A tryptophan on a β-strand marks the binding site of this target, an archaeal molybdenum-dependent transcriptional regulator. Its backbone pairs with a strand of an 83-residue minibinder, whose first helix and loops lie against neighbouring target helices rich in aromatic and basic side chains. All structures here are predictions, and every verdict on binding is computed from them rather than measured.

The target sequence: MCNLKKNEVEKITPKFKVWLEYKGDTILGKGGAELLQTIKDRGSLSSAAKELSLSYRYAWGYLKRIEKRIGRPVVITFKGGVKGGGGMKLTEIGEFILRKYKRFEEFLEFALQNPELWEAYGLRIKKRNRIKGEVIKIDENDNAAIVKMKIKAPVTITSIITREAVEELKLKKGDQVKAIIKATEVMVDKKDG

The starting binder: SAQRDPRLYAERLIVLIRQFHEQENAAHGVDLPFEASIRENDDGTVTVFVRLPDPAYSDPELDEIRFVVTLGPDGMDPPPDDN

Backbone model:
């Protein structure tokens, strides 16, 4: 049995399951989106149900639950011509919820392919100092802005330095120190989270 | 590999969704709101709720639709069946 070495970090992507919710009710998940897409592609519920290995009754019941929870139709049925055979297509609302689900699913699939982004953002979130303050002045030109903020004290600031730096500075709890921060490393955010 | 903290993944996901939302706003010349919240569940999973108005189609009642994503130690348990 082969184990990974501890210094060979395996890249791990988050796993997600996604739903649409309306007023507290789940209205569309992956299976429902597949059903709506297959209806759109095949033009009938019976063909869509057959392709997805679902009974017609199950597929019909599923559509009716969506419509009940939204309060609006998501499909339109129509009769066939002289040769018989009915059809089904999505309403504007059905198209909207399908598009909304698929757009978000595509975004999540893109995000899952970028494990370095997930690692970098995790480190940035964990290591950031978040300090409340008030903007007191903004000086700007064509390419840049200088933003001055007034910080309300006392504040706690976390610094990550080398063990060698601690030894060199002979740092001890209670020491008087200065936090040195480059102006270009100060990010500004109007939201707490 | 060791299990990751679901709360941390939820916070990272919200940052990525906000970036996606800002790109969509810019592409459509709008400034639609972004709302997200996190619920930590008793079973150790974390659920993220995101309200993400669609810049290409606006319907006041349907703007209340939220995306729900559940994150957990071994992946995510789905909510009750949506069929």
């Amino acid at each position: 049995m082969c184990n990974l070495k501890k210094n060979e970090v395996e890249k791990i992507t988050p796993k997600f399951k996604v739903w649409l919710e309306y007023k507290g009710d789940t209205i569309l998940g992956k299976g429902g989106a597949e059903l709506l897409q297959t209806i759109k592609d095949r033009g009938s519920l019976s063909s869509a149900a057959k392709e997805l290995s679902l009974s017609y009754r199950y597929a019909w019941g599923y559509l009716k639950r969506i419509e009940k929870r939204i309060g609006r139709p998501v499909v339109i049925t129509f009769k066939g011509g002289v040769k018989g055979g009915g059809g089904m297509k999505l309403t504007e609302i059905g198209e909207f919820i399908l598009r909304k689900y698929k757009r978000f699913e595509e975004f999540l699939e893109f995000a899952l392919q970028n494990p370095e982004l997930w690692e970098a953002y995790g480190l940035r979130i964990k290591k950031r100092n978040r300090i409340k303050g008030e903007v007191i002045k903004i000086d700007e030109n064509d390419n840049a802005a200088i933003v001055k903020m007034k910080i309300k004290a006392p504040v706690t600031i976390t610094s990550i330095i080398t063990r060698e730096a601690v030894e060199e500075l002979k740092l001890k709890k209670g020491d008087q120190v200065k936090a040195i921060i480059k102006a270009t490393e100060v990010m500004v955010d109007k939201k707490d989270g | 590999s060791a299990q990751r903290d679901p709360r941390l993944y939820a916070e990272r996901l919200i940052v990525l969704i906000r970036q996606f939302h800002e790109q969509e706003n810019a592409a459509h010349g709008v400034d639609l709101p972004f709302e997200a919240s996190i619920r930590e569940n008793d079973d150790g999973t974390v659920t993220v709720f995101v309200r993400l108005p669609d810049p290409a189609y606006s319907d006041p009642e349907l703007d209340e639709i939220r995306f729900v994503v559940t994150l957990g130690p071994d992946g995510m348990d789905p909510p009750p069946d949506d069929n």

Each variant is made from the parent sequence, meaning the best design so far, and is compared with it.

Leu8→Val leaves predicted binding about the same. The leucine, in the binder's first helix, only grazes target Ile125, and the shorter valine has no lasting partner. So marginal a position probably has little to lose, and the parent sequence keeps leucine.

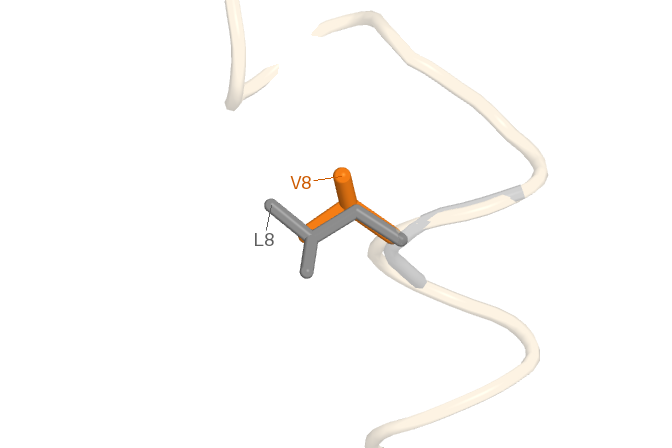
Leu8→Val, with the old binder laid onto the new pose, the old side chain gray and the new one orange; target residues, blue in close-ups, are too distant to appear. In every panel, a dashed line is a polar contact in that particular model; the discussion ignores those that don't recur across predictions.

Leu71→Val, in the binder's third strand, also gives a comparable predicted binder and is set aside. Leucine rests against target Phe16, whereas valine, in a shifted pose, merely brushes target Pro14 and Lys15. This particular contact with the ring appears dispensable.

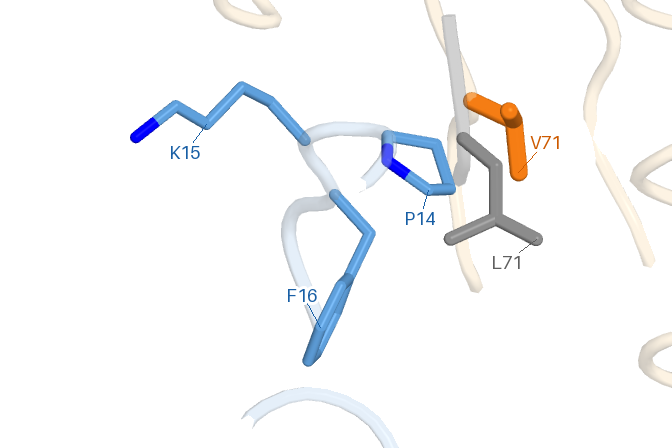
Leu71→Val beside target Pro14, Lys15 and Phe16.

The Phe20→Arg variant is a better predicted binder and becomes the parent sequence. Both side chains reach from the first helix to target Phe107, so arginine preserves the contact, plausibly using its hydrocarbon stem while its charged tip stays hydrated. The pose shifts, bringing binder Leu13, Leu16 and Glu24 against target Leu108, Ala111 and Phe107, respectively, while Leu13 leaves target Phe16 and binder Val15 leaves target Tyr121. The gain may come from this reseating of the helix.

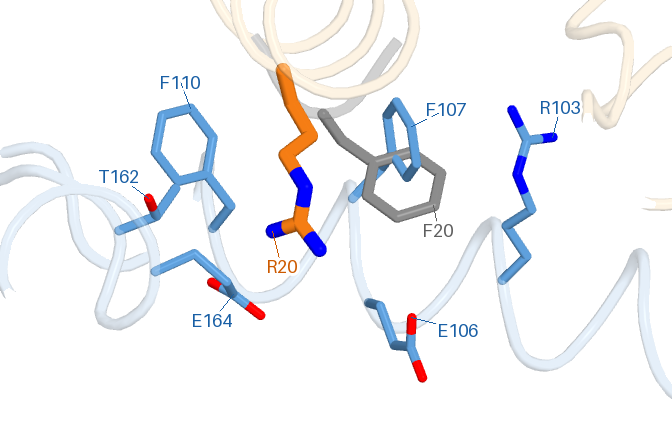
Phe20→Arg among target residues including Arg103, Glu106, Phe107 and Phe110.

Combining Leu52→Lys with Val69→Arg makes a far poorer predicted binder, and neither edit is kept. At binder loop position 52, the backbone hydrogen bond to target Lys100 survives, but leucine's contacts with target Arg103 and Phe107 disappear. In the third strand, valine sits among target Phe16, Val18 and Phe104; arginine occupies the same patch, exchanging Phe104 for Leu108. The pose moves, and binder Thr70 loses its backbone pairing with target Lys17. Burying a charge among nonpolar groups is a likely cause, although the lysine, placed near basic target residues, may share the blame.

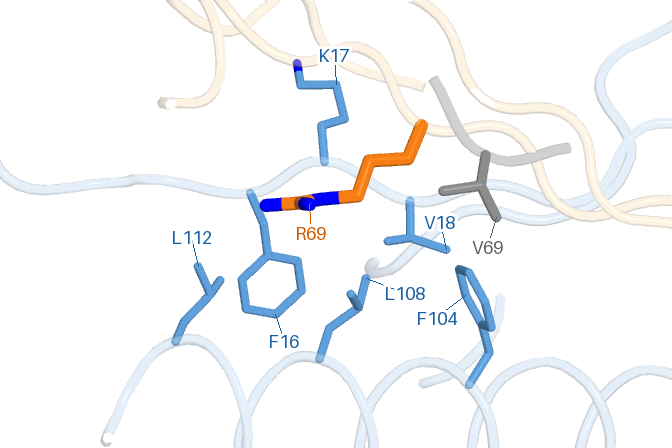
Val69→Arg amid target residues including Phe16, Val18, Phe104 and Leu108.

Combining Leu52→Ala with Gly72→Tyr makes a better predicted binder, and both edits enter the parent sequence. Alanine gives up leucine's contacts with target Arg103 and Phe107 but retains the backbone hydrogen bond to Lys100. In the third strand, the glycine backbone bonds to target Tyr121; as the pose shifts, tyrosine instead pairs with the backbone of target Lys15 and lies along Lys15, Phe16 and Lys17. Tyrosine favors β-structure much more than glycine does, so longer strand pairing is an attractive explanation, but the effects of the two edits cannot be separated.

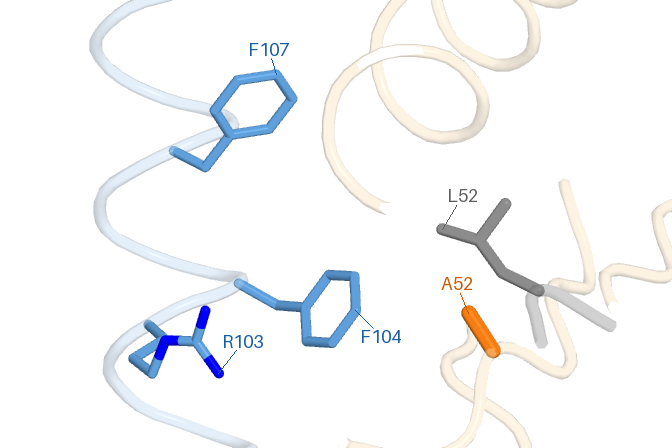
Leu52→Ala facing target Arg103, Phe104 and Phe107.

Asp54→Gln makes no appreciable difference to predicted binding, so aspartate stays. In this binder loop, aspartate touches target Phe96 and forms a salt bridge with Arg99, while neutral glutamine only skims target Lys100 and Arg103. The bridge may be worth little because water competes for exposed charges.

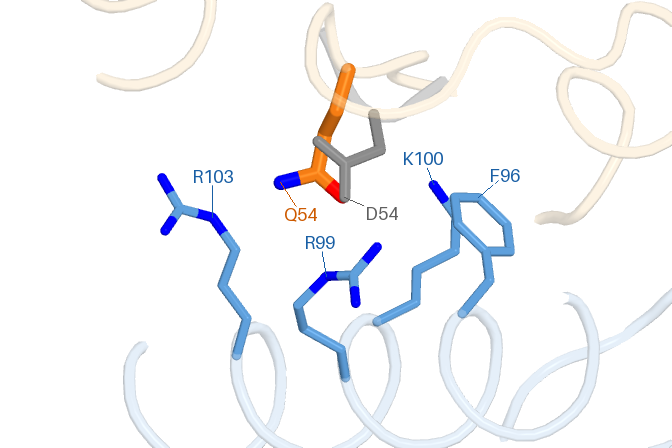
Asp54→Gln near target Phe96, Arg99, Lys100 and Arg103.

With Asp54→Glu and Leu62→Asp together, the variant is neither a better nor a poorer predicted binder, and the parent sequence stands. The longer glutamate forms salt bridges with target Lys100 and Arg103 as well as Arg99, but leaves Phe96. In the binder's second helix, Asp62 retains leucine's contact with target Phe96, loses Ile93 and pairs with Lys100. The added charge pairs may simply offset the lost nonpolar contact.

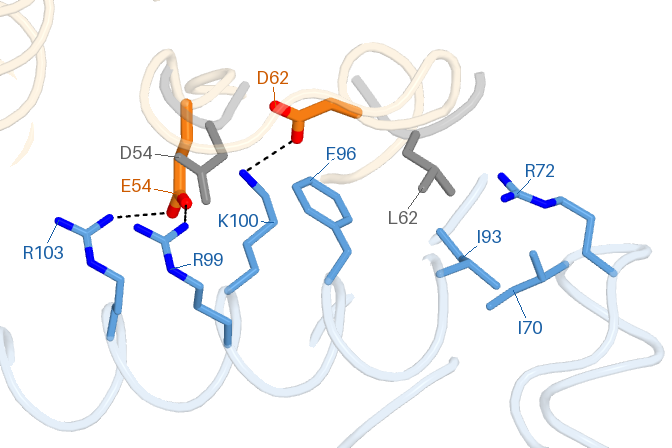
Asp54→Glu and Leu62→Asp with target residues including Ile93, Phe96, Arg99, Lys100 and Arg103.

Asp54→His yields a similar predicted binder and is not adopted. Histidine trades aspartate's contacts with target Phe96 and Arg99 for a place against Arg103, to which it hydrogen-bonds. Together with the glutamine result, this suggests that the position does not need a negative charge.

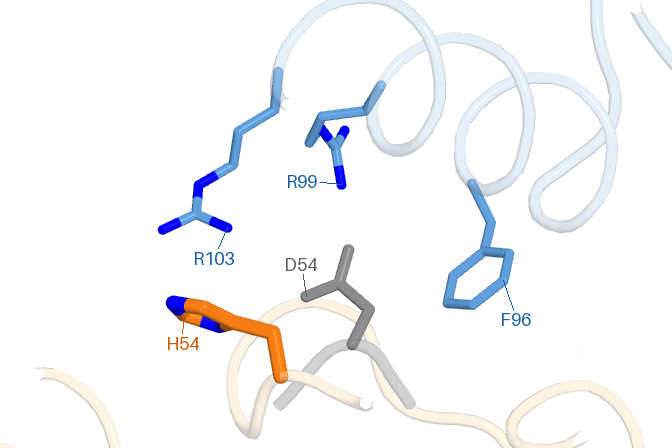
Asp54→His beside target Phe96, Arg99 and Arg103.

At the binder's C-terminus, Asn83→Gln leaves predicted binding level and is dropped. Either amide makes only glancing contact around target Gly29, Gly31 and Tyr62. The pose shifts, with binder Tyr9 gaining target Leu117 and binder Leu16 losing target Phe107, among other exchanges that apparently balance.

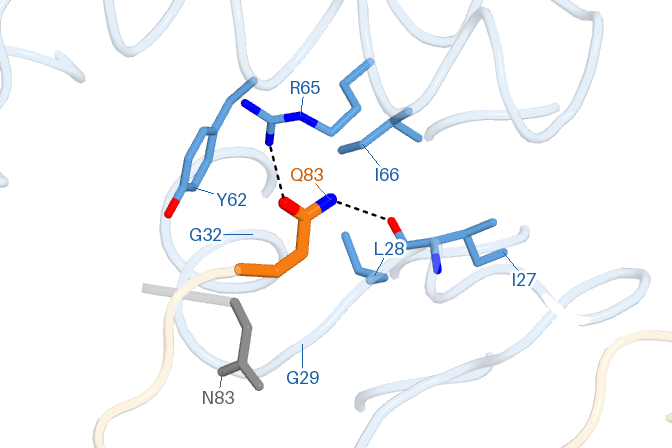
Asn83→Gln near target residues including Gly29, Gly32, Tyr62 and Arg65.

The Leu62→Lys variant is about as good a predicted binder as the parent sequence, which is retained. Leucine touches target Ile93 and Phe96, and lysine keeps only Phe96. Its methylene groups can probably stand in for part of the leucine surface while the amino group remains in water.

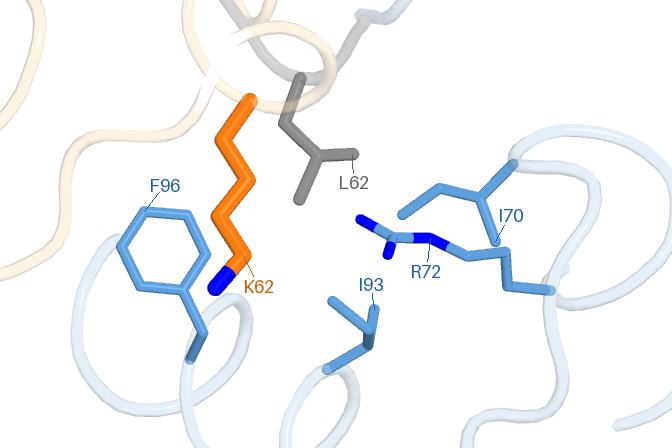
Leu62→Lys with target Ile70, Arg72, Ile93 and Phe96.

Glu11→Leu, in the first helix, has no clear effect on predicted binding and is not carried forward. Neither side chain holds a contact with the target. Added hydrophobic surface is unlikely to help where it has nothing to bury itself against.

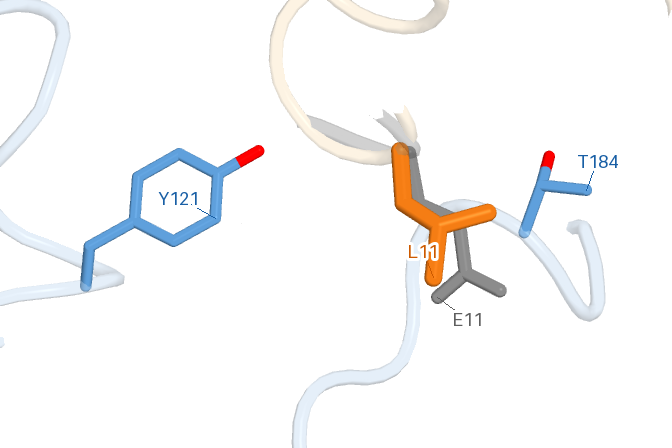
Glu11→Leu, with the old binder laid onto the new pose and target Tyr121 and Thr184 drawn.

Leu16→Phe produces an equivalent predicted binder, and leucine remains. From the first helix, leucine reaches target Phe107, Leu117, Trp118 and Tyr121, whereas the larger, more rigid phenylalanine meets only Tyr121. The contacts do not explain why this loss goes unpenalized.

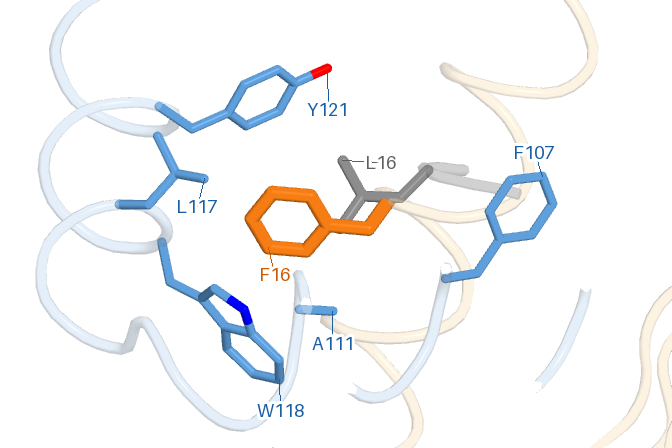
Leu16→Phe among target Phe107, Ala111, Leu117, Trp118 and Tyr121.

Predicted binding is likewise little changed by Gln19→Gly with Pro78→Glu, and both are left behind. Glutamine in the first helix has a faint contact with target Tyr121, which glycine lacks. The loop proline rests on target Lys15, but glutamate scarcely reaches it. Placing opposite charges near each other does not guarantee a salt bridge.

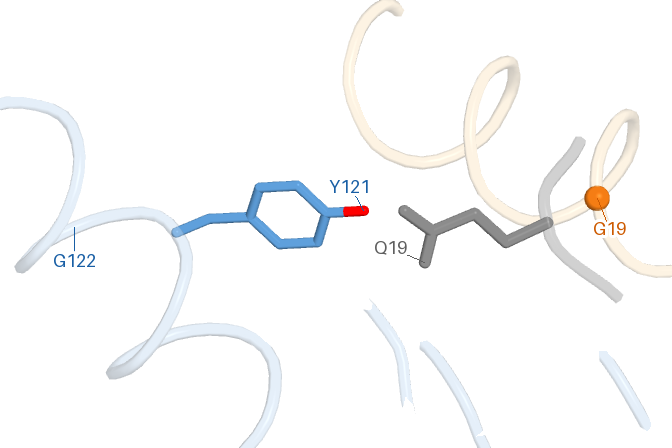
Gln19→Gly beside target Tyr121 and Gly122.

Phe49→Tyr, in the binder's second strand, is neutral for predicted binding and is not kept. Both rings lie at the fringe of target Glu21, and the added hydroxyl finds no steady hydrogen bond across the interface.

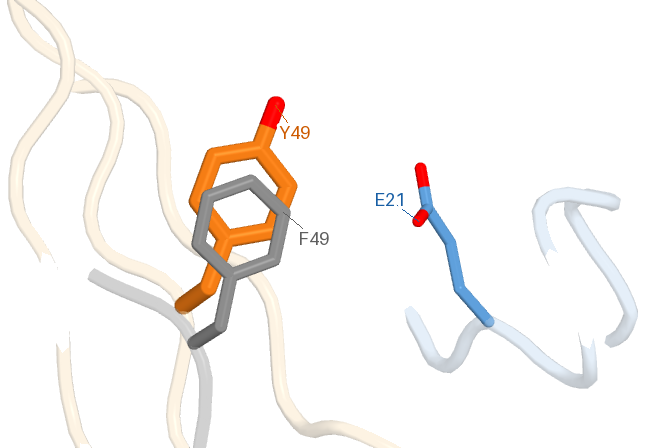
Phe49→Tyr near target Glu21.

Phe67→Lys gives a better predicted binder and joins the parent sequence. In the third strand, phenylalanine contacts target Val18, Phe104 and Leu108. Lysine lies along target Leu20, Lys100 and Phe104, while binder Val69 gains contact with both target Phe16 and Phe104. A slimmer, flexible side chain may let the strand settle more closely, outweighing the nearby positive charge of target Lys100. This inference is tentative, since each of those Val69 contacts also appears separately in variants that bring no gain.

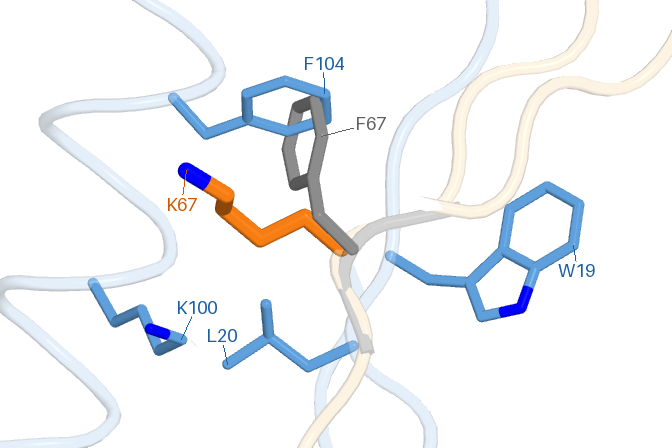
Phe67→Lys, with the old binder laid onto the new pose, beside target Trp19, Leu20, Lys100 and Phe104.

Val68→Met with Asp81→Trp gives a predicted binder on a par with the parent sequence, so neither is adopted. Methionine preserves valine's backbone pairing with target Trp19 and its contacts with Trp19 and Glu21. In the binder's tail, tryptophan touches target Lys30, as aspartate does, and adds Gly31. Binder Arg66 meanwhile loses its salt bridge to target Glu21, perhaps cancelling any benefit of the extra bulk.

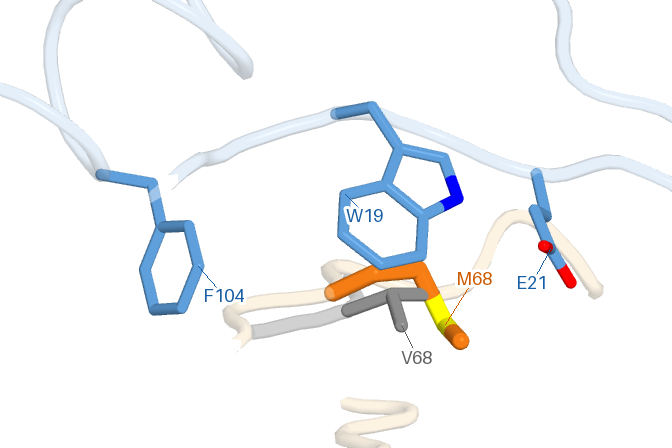
Val68→Met with target Trp19, Glu21 and Phe104.

The best design overall carries Phe20→Arg, Leu52→Ala, Phe67→Lys and Gly72→Tyr. It is a far better predicted binder than the start, and its interface is modelled with confidence.

Its sequence: SAQRDPRLYAERLIVLIRQRHEQENAAHGVDLPFEASIRENDDGTVTVFVRAPDPAYSDPELDEIRKVVTLYPDGMDPPPDDN

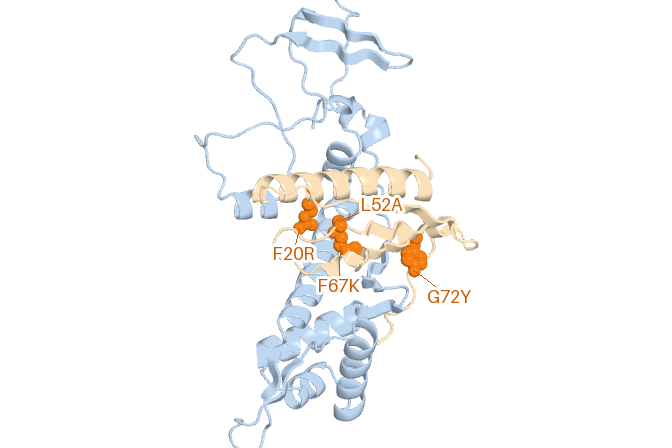
The whole final complex, with the target pale blue, the binder pale orange and the side chains that differ from the start as orange spheres.

Against this target, the predictions favor a binder strand with extended backbone pairing: Arg66, Val68, Thr70 and Tyr72 bond to target Glu21, Trp19, Lys17 and Lys15, respectively. They favor a compact nonpolar residue at binder position 69, facing target Phe16, Val18, Phe104 and Leu108. At binder positions 20 and 67, long side chains with charged tips, arginine and lysine respectively, do better than phenylalanine while still touching the target's aromatic rings. Tyrosine at 72 and alanine at 52 are favored as a pair.

Around this core, binder Tyr9, Leu13, Leu16 and Ile17 cover target Trp118, Leu108, Phe107 and Phe104, and binder Tyr57 and Leu62 cover target Ile93 and Phe96. Acidic binder residues meet the target's basic rim, although position 54 accepts neutral polar groups and position 62 tolerates charge. The predictions offer no reward for the edits tried at the fringe or in the tail. What they most disfavor is arginine in the nonpolar patch at binder position 69 combined with lysine at 52.